# Swapping side chains on a minibinder for a LytTR-type domain

The target is an HTH LytTR-type domain-containing protein from Bacteroidota.

Target sequence: MQDESLVLNSPNQTLSQTKHDFVFVKSEYKIIKIKLDDIMFCEGMKDYTQIYVNGRMQPVLTLQNLKNFSSRLPESQFVRVHRSFVISLQHIETISRNEISIGKKIVPIGNSYRNDFFNIIEQYS

Starting minibinder: SLVEKLIKFFYDIMYKINDVRRDLRYIIDNEDGEAREIAKKLDNILGKMQKIAANIAEELIEIYEEEEKEKQ

All structures and outcomes here are computed predictions, not measurements.

## 1. M14L/N18F

Computed for M14L/N18F: much tighter binding to the target. On the binder's first helix, N18 touches target M45 and hydrogen-bonds to target Q50. F18 gives up that bond but spreads across target E43, M45, Y48, T49 and Q50, while binder L14 keeps methionine's contact with target L61 and loses L63. Binder D29 also gains a salt bridge to target R83.

The ring's broad coverage plausibly helps, though the swaps arrive together. This variant becomes the parent sequence, the base for further swaps.

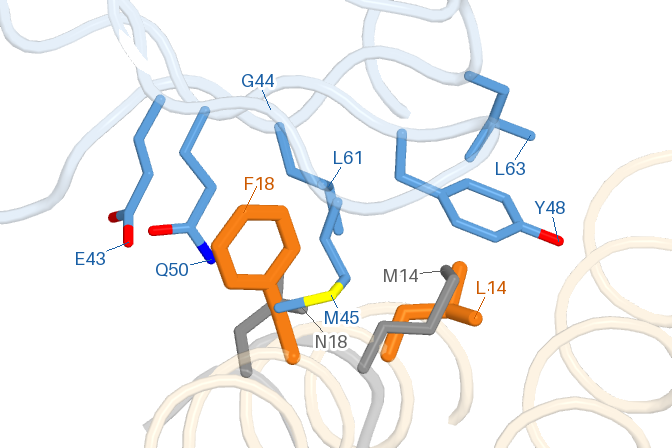
N18F and M14L near target M45, Y48, Q50 and L61, with old side chains gray, new ones orange and target residues blue. The close-ups each come from a single predicted structure, whose polar contacts are dashed; the text counts only contacts that most of the models share.

## 2. F18N/E65N

In our computational screen, F18N/E65N is predicted to weaken binding. Restoring asparagine at binder position 18 recovers the hydrogen bond to target Q50 but shrinks the footprint. On the second helix, E65N removes a salt bridge to target K26. Either loss could matter, and the parent sequence stays.

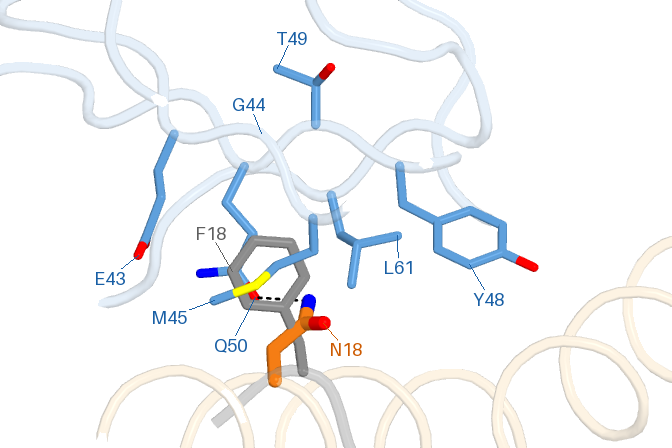
F18N beside target E43, M45, Y48 and Q50.

## 3. Y15F/D29S

Here's the takeaway for Y15F/D29S: predicted binding deteriorates sharply. Binder Y15, on the first helix, hydrogen-bonds to the backbone of target P59 and L61. Phenylalanine keeps most of the ring contacts but lacks the hydroxyl for those bonds. Binder S29, meanwhile, cannot replace the salt bridge to target R83. The cost may come from either site, and neither swap is kept.

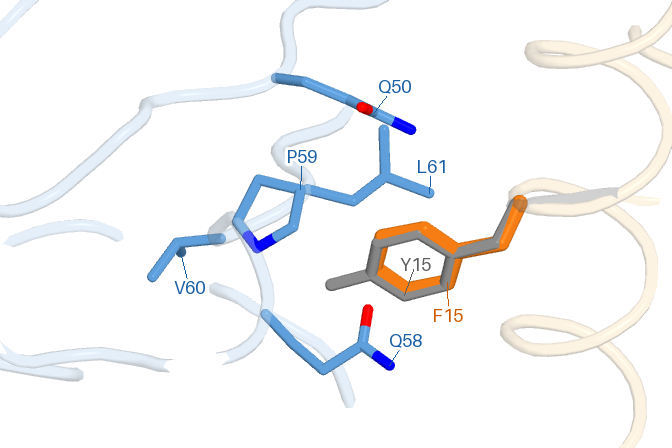
Y15F beside target Q50, Q58, P59 and L61.

## 4. Y15I/D19E

For Y15I/D19E, the computed result is much weaker binding. Binder I15 still touches target Q50 and L61, but loses Q58, P59 and the backbone hydrogen bonds. Binder residue 19 only grazes target Q50 with either acidic side chain, so the missing tyrosine is the likelier cause. The parent sequence stands.

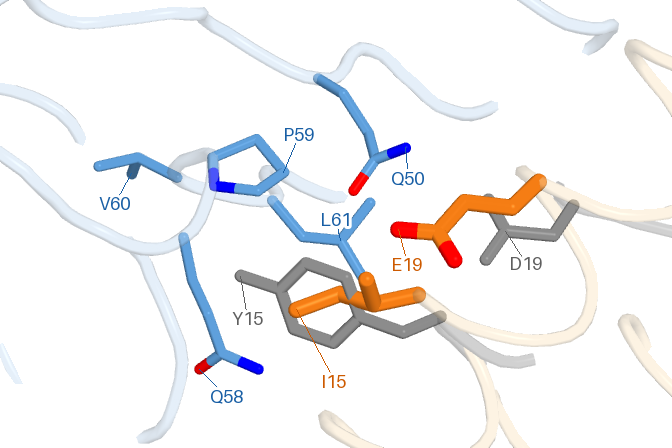
Y15I and D19E near target Q50, Q58, P59 and L61.

## 5. F18H/D29Y

Our screen predicts that F18H/D29Y greatly weakens binding. Binder H18 hydrogen-bonds to target E43 and Y48, but no longer lies against Y48 and T49 as phenylalanine does. The binder's new Y29 forfeits the salt bridge to target R83 and finds no lasting partner. The added hydrogen bonds apparently cannot cover these losses, and both swaps are dropped.

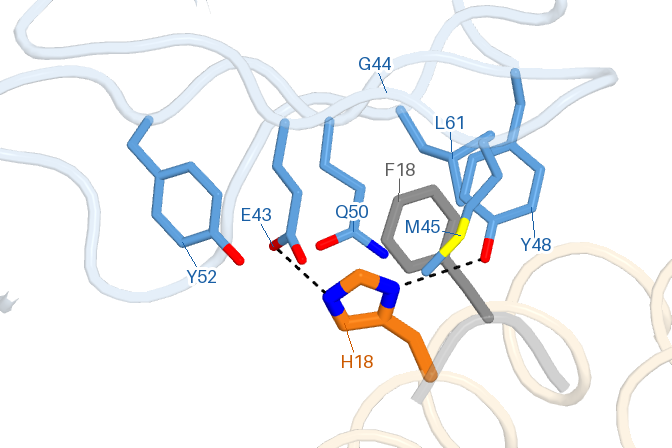
F18H among target E43, M45, Y48 and Q50.

## 6. L14W/I61H

The takeaway for L14W/I61H: modelled binding falls steeply. In the parent sequence, L14 rests on target L61, and second-helix I61 on target E28. The variant cannot be placed reliably, so there are no new contacts to explain the result. Tryptophan's bulk and histidine's polarity are both possible culprits. Neither carries forward.

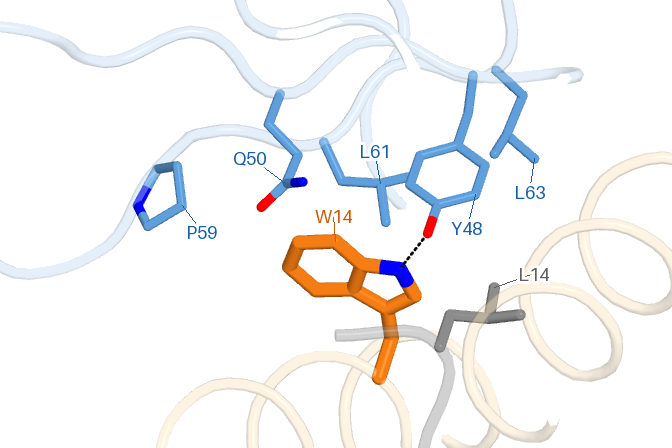
L14W with target Y48, L61 and L63.

## 7. R25F

Computed for R25F: tighter binding. Binder R25, on the first helix, touches target M45 but holds its positive charge near target R83, which is also positive. Phenylalanine keeps M45, adds contact with target K46 and removes that pairing of like charges. The benefit could come from less repulsion, better packing or both. R25F joins the parent sequence.

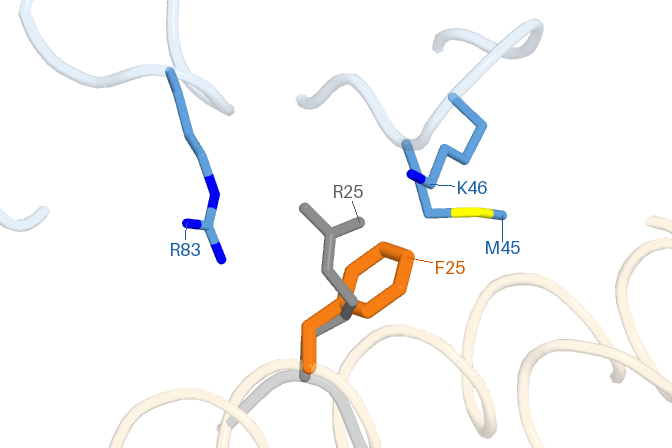
R25F beside target M45, K46 and R83.

## 8. R21L/I61V

In the screen, R21L/I61V is predicted to weaken binding severely. Beforehand, first-helix R21 leans on target M45 and binder I61 on target E28. Leucine removes a charge and valine shortens a nonpolar side chain, but the variant's position on the target is too uncertain to show what either does. The parent sequence is unchanged.

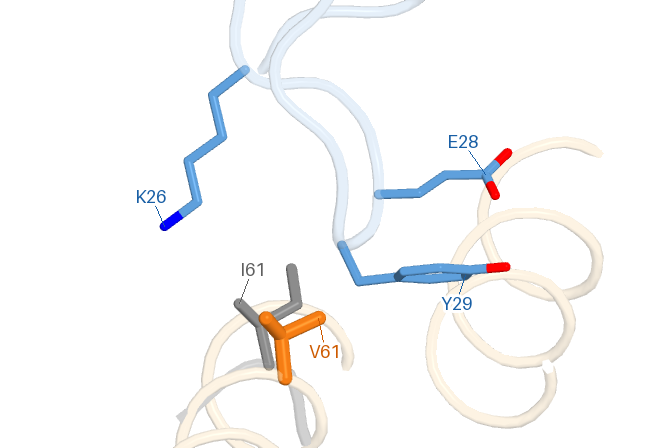
I61V near target K26, E28 and Y29, with the variant laid onto the earlier design's pose.

## 9. I7L/L14F

Here's the takeaway for I7L/L14F: expected binding deteriorates greatly. Binder F14 reaches target Y48 and L63 as well as L61. However, first-helix L7 keeps only target Y29 and loses E28, while binder E58 and I61 lose target L63 and E28, respectively. The larger ring may gain its contacts at the second helix's expense, though I7L could also be responsible. Both swaps are discarded.

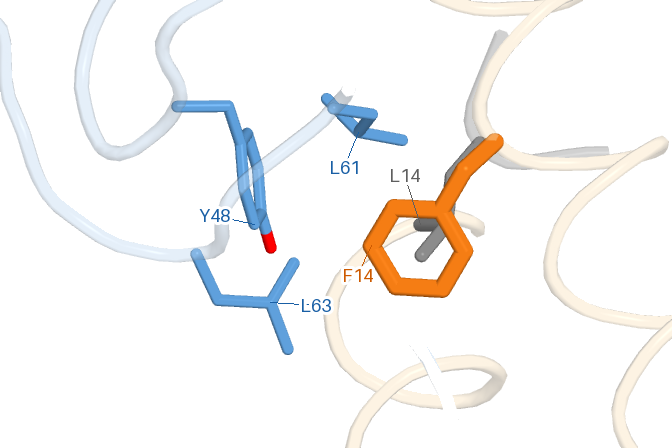
L14F beside target Y48, L61 and L63.

## 10. Q50F/K51M

Computed for Q50F/K51M: far weaker binding. On the binder's second helix, residue 50 lies against target Y48 before and after, and residue 51 only brushes it in either form. Binder F18 loses target T49, but these small changes do not explain so large a drop. The parent sequence keeps its polar pair.

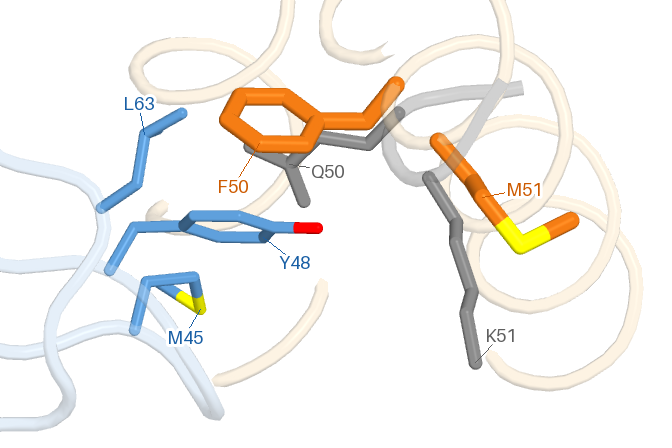
Q50F and K51M near target M45, Y48 and L63.

## 11. Y15W

Our screen predicts that Y15W greatly weakens binding. Binder Y15 fits against target Q50, Q58, P59 and L61, whereas the tryptophan variant yields no dependable arrangement. Tryptophan is larger and lacks the hydroxyl, so, alongside the phenylalanine and isoleucine variants, this suggests that the site needs tyrosine's particular shape and backbone bonding. Y15 stays.

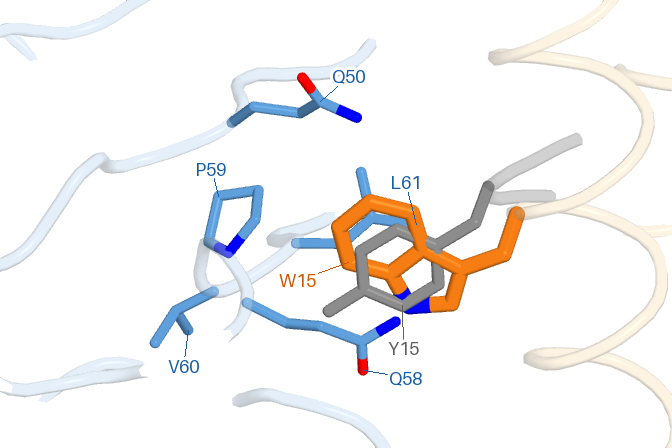
Y15W with target Q50, Q58, P59 and L61.

## 12. R21L/F25N

The takeaway for R21L/F25N: predicted binding improves. Binder L21 keeps arginine's contact with target M45 and adds K46, while N25 only skims target M45 and R83. Binder D43 gains a salt bridge to target K46, and binder F18 and R22 pick up target G44 and M45, respectively.

Leucine seems to take over the packing that F25 supplied, and removing arginine may make the neighborhood friendlier to target K46. Position 25 also stays uncharged. Since L21 is tolerated here, variant 8 may have suffered from I61V or from pairing L21 with F25. This variant becomes the parent sequence.

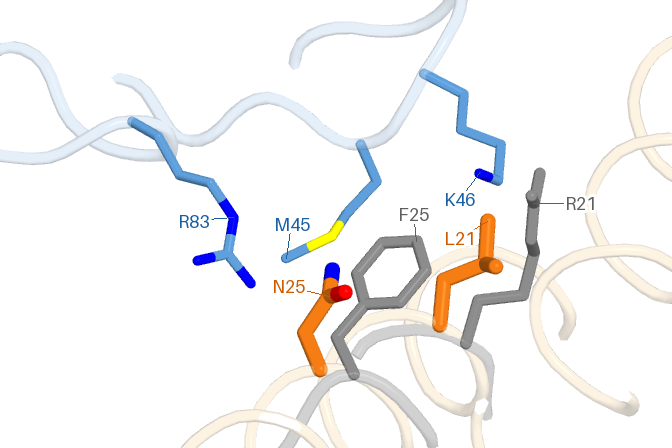
F25N and R21L beside target M45, K46 and R83.

## 13. K8I/D43Q

For K8I/D43Q, the computed result is weaker binding. First-helix K8 hardly meets the target, and isoleucine makes firmer contact with target Y29. On the second helix, Q43 touches target K46 but cannot form aspartate's salt bridge, and binder L21 loses that lysine too. Those losses plausibly outweigh the new contact, and neither swap is kept.

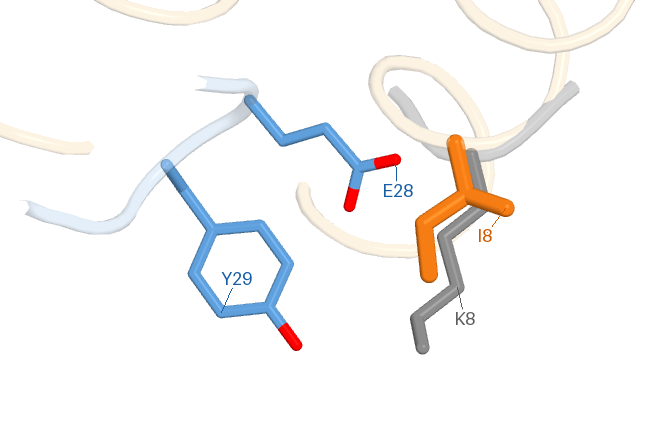
K8I beside target E28 and Y29.

## 14. F18L

In our screen, F18L is predicted to weaken binding sharply. Leucine retains target M45, Q50 and L61 but loses E43, G44, Y48 and T49. The salt bridge from binder K51 to target D47 also disappears. This lone swap shows that position 18 matters in the predictions, and suggests that a nonpolar side chain needs the ring's broad, flat face to cover these strands. F18 stays.

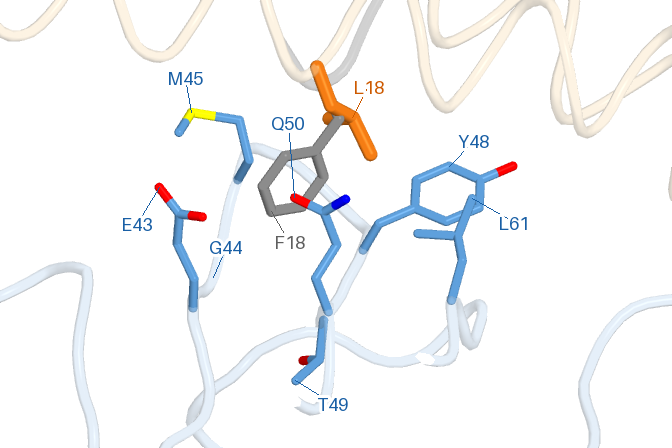
F18L among target E43, M45, Y48, Q50 and L61.

## 15. K8L/Y64Q

Here's the takeaway for K8L/Y64Q: modelled binding deteriorates. Binder L8 settles against target E28 and Y29, but second-helix Q64 loses tyrosine's contact with target Y29, and binder E65 loses its salt bridge to target K26. Again, extra packing at position 8 appears not to offset losses elsewhere. The parent sequence stands.

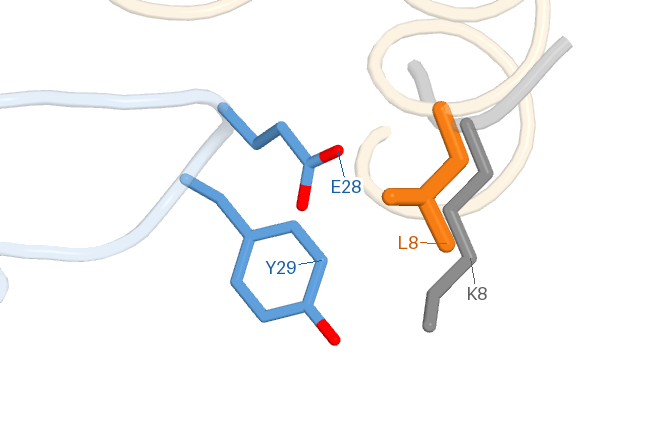
K8L beside target E28 and Y29.

## 16. F18S/K51H

Computed for F18S/K51H: much weaker binding. Binder S18 hydrogen-bonds to target Y48 and Q50, but of the ring's packing partners it keeps only M45. Binder H51 replaces a salt bridge to target D47 with a hydrogen bond. Both may contribute, and the result fits the other variants that remove F18. Neither swap is kept.

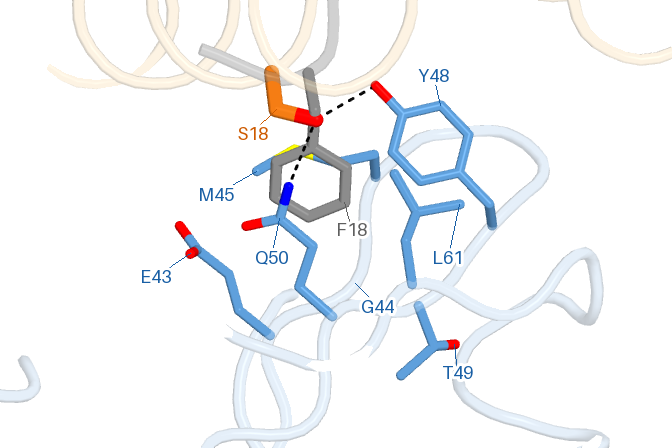
F18S among target M45, Y48, Q50 and L61.

## What this target wants from a binder

The best design is variant 12, which carries M14L/N18F/R21L/R25N relative to the start. It is predicted to bind far better than the starting design, with a confidently modelled interface.

Final sequence: SLVEKLIKFFYDILYKIFDVLRDLNYIIDNEDGEAREIAKKLDNILGKMQKIAANIAEELIEIYEEEEKEKQ

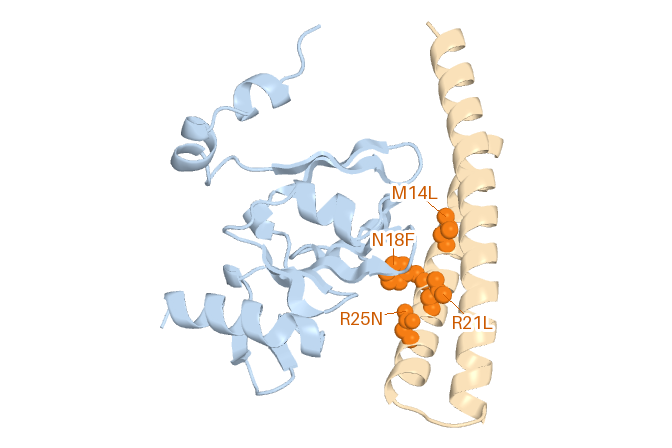
The final complex, with the target pale blue, the binder pale orange and side chains that differ from the start as orange spheres.

The predictions favor two aromatic anchors on the binder's first helix: tyrosine at 15, bonding to the backbone of target P59 and L61, and phenylalanine at 18, covering the strands around target M45 and Q50. Near the positive target residues K46 and R83, they favor an uncharged side chain at binder position 25, with L21 and N25 the best pairing tried.

Around that center, the favored design pairs binder R22, D29, D43, K51 and E65 with the opposite charges of target E43, R83, K46, D47 and K26, respectively. Binder I7, Y11, I61 and Y64 cover the target loop at E28 and Y29. Support for these positions is less direct, since none is swapped alone.

The predictions argue against replacing either anchor, placing a positive charge near target R83 or giving up salt bridges. Large rings at binder position 14 and a nonpolar pair at 50 and 51 also look unfavorable, though both lessons come from double swaps.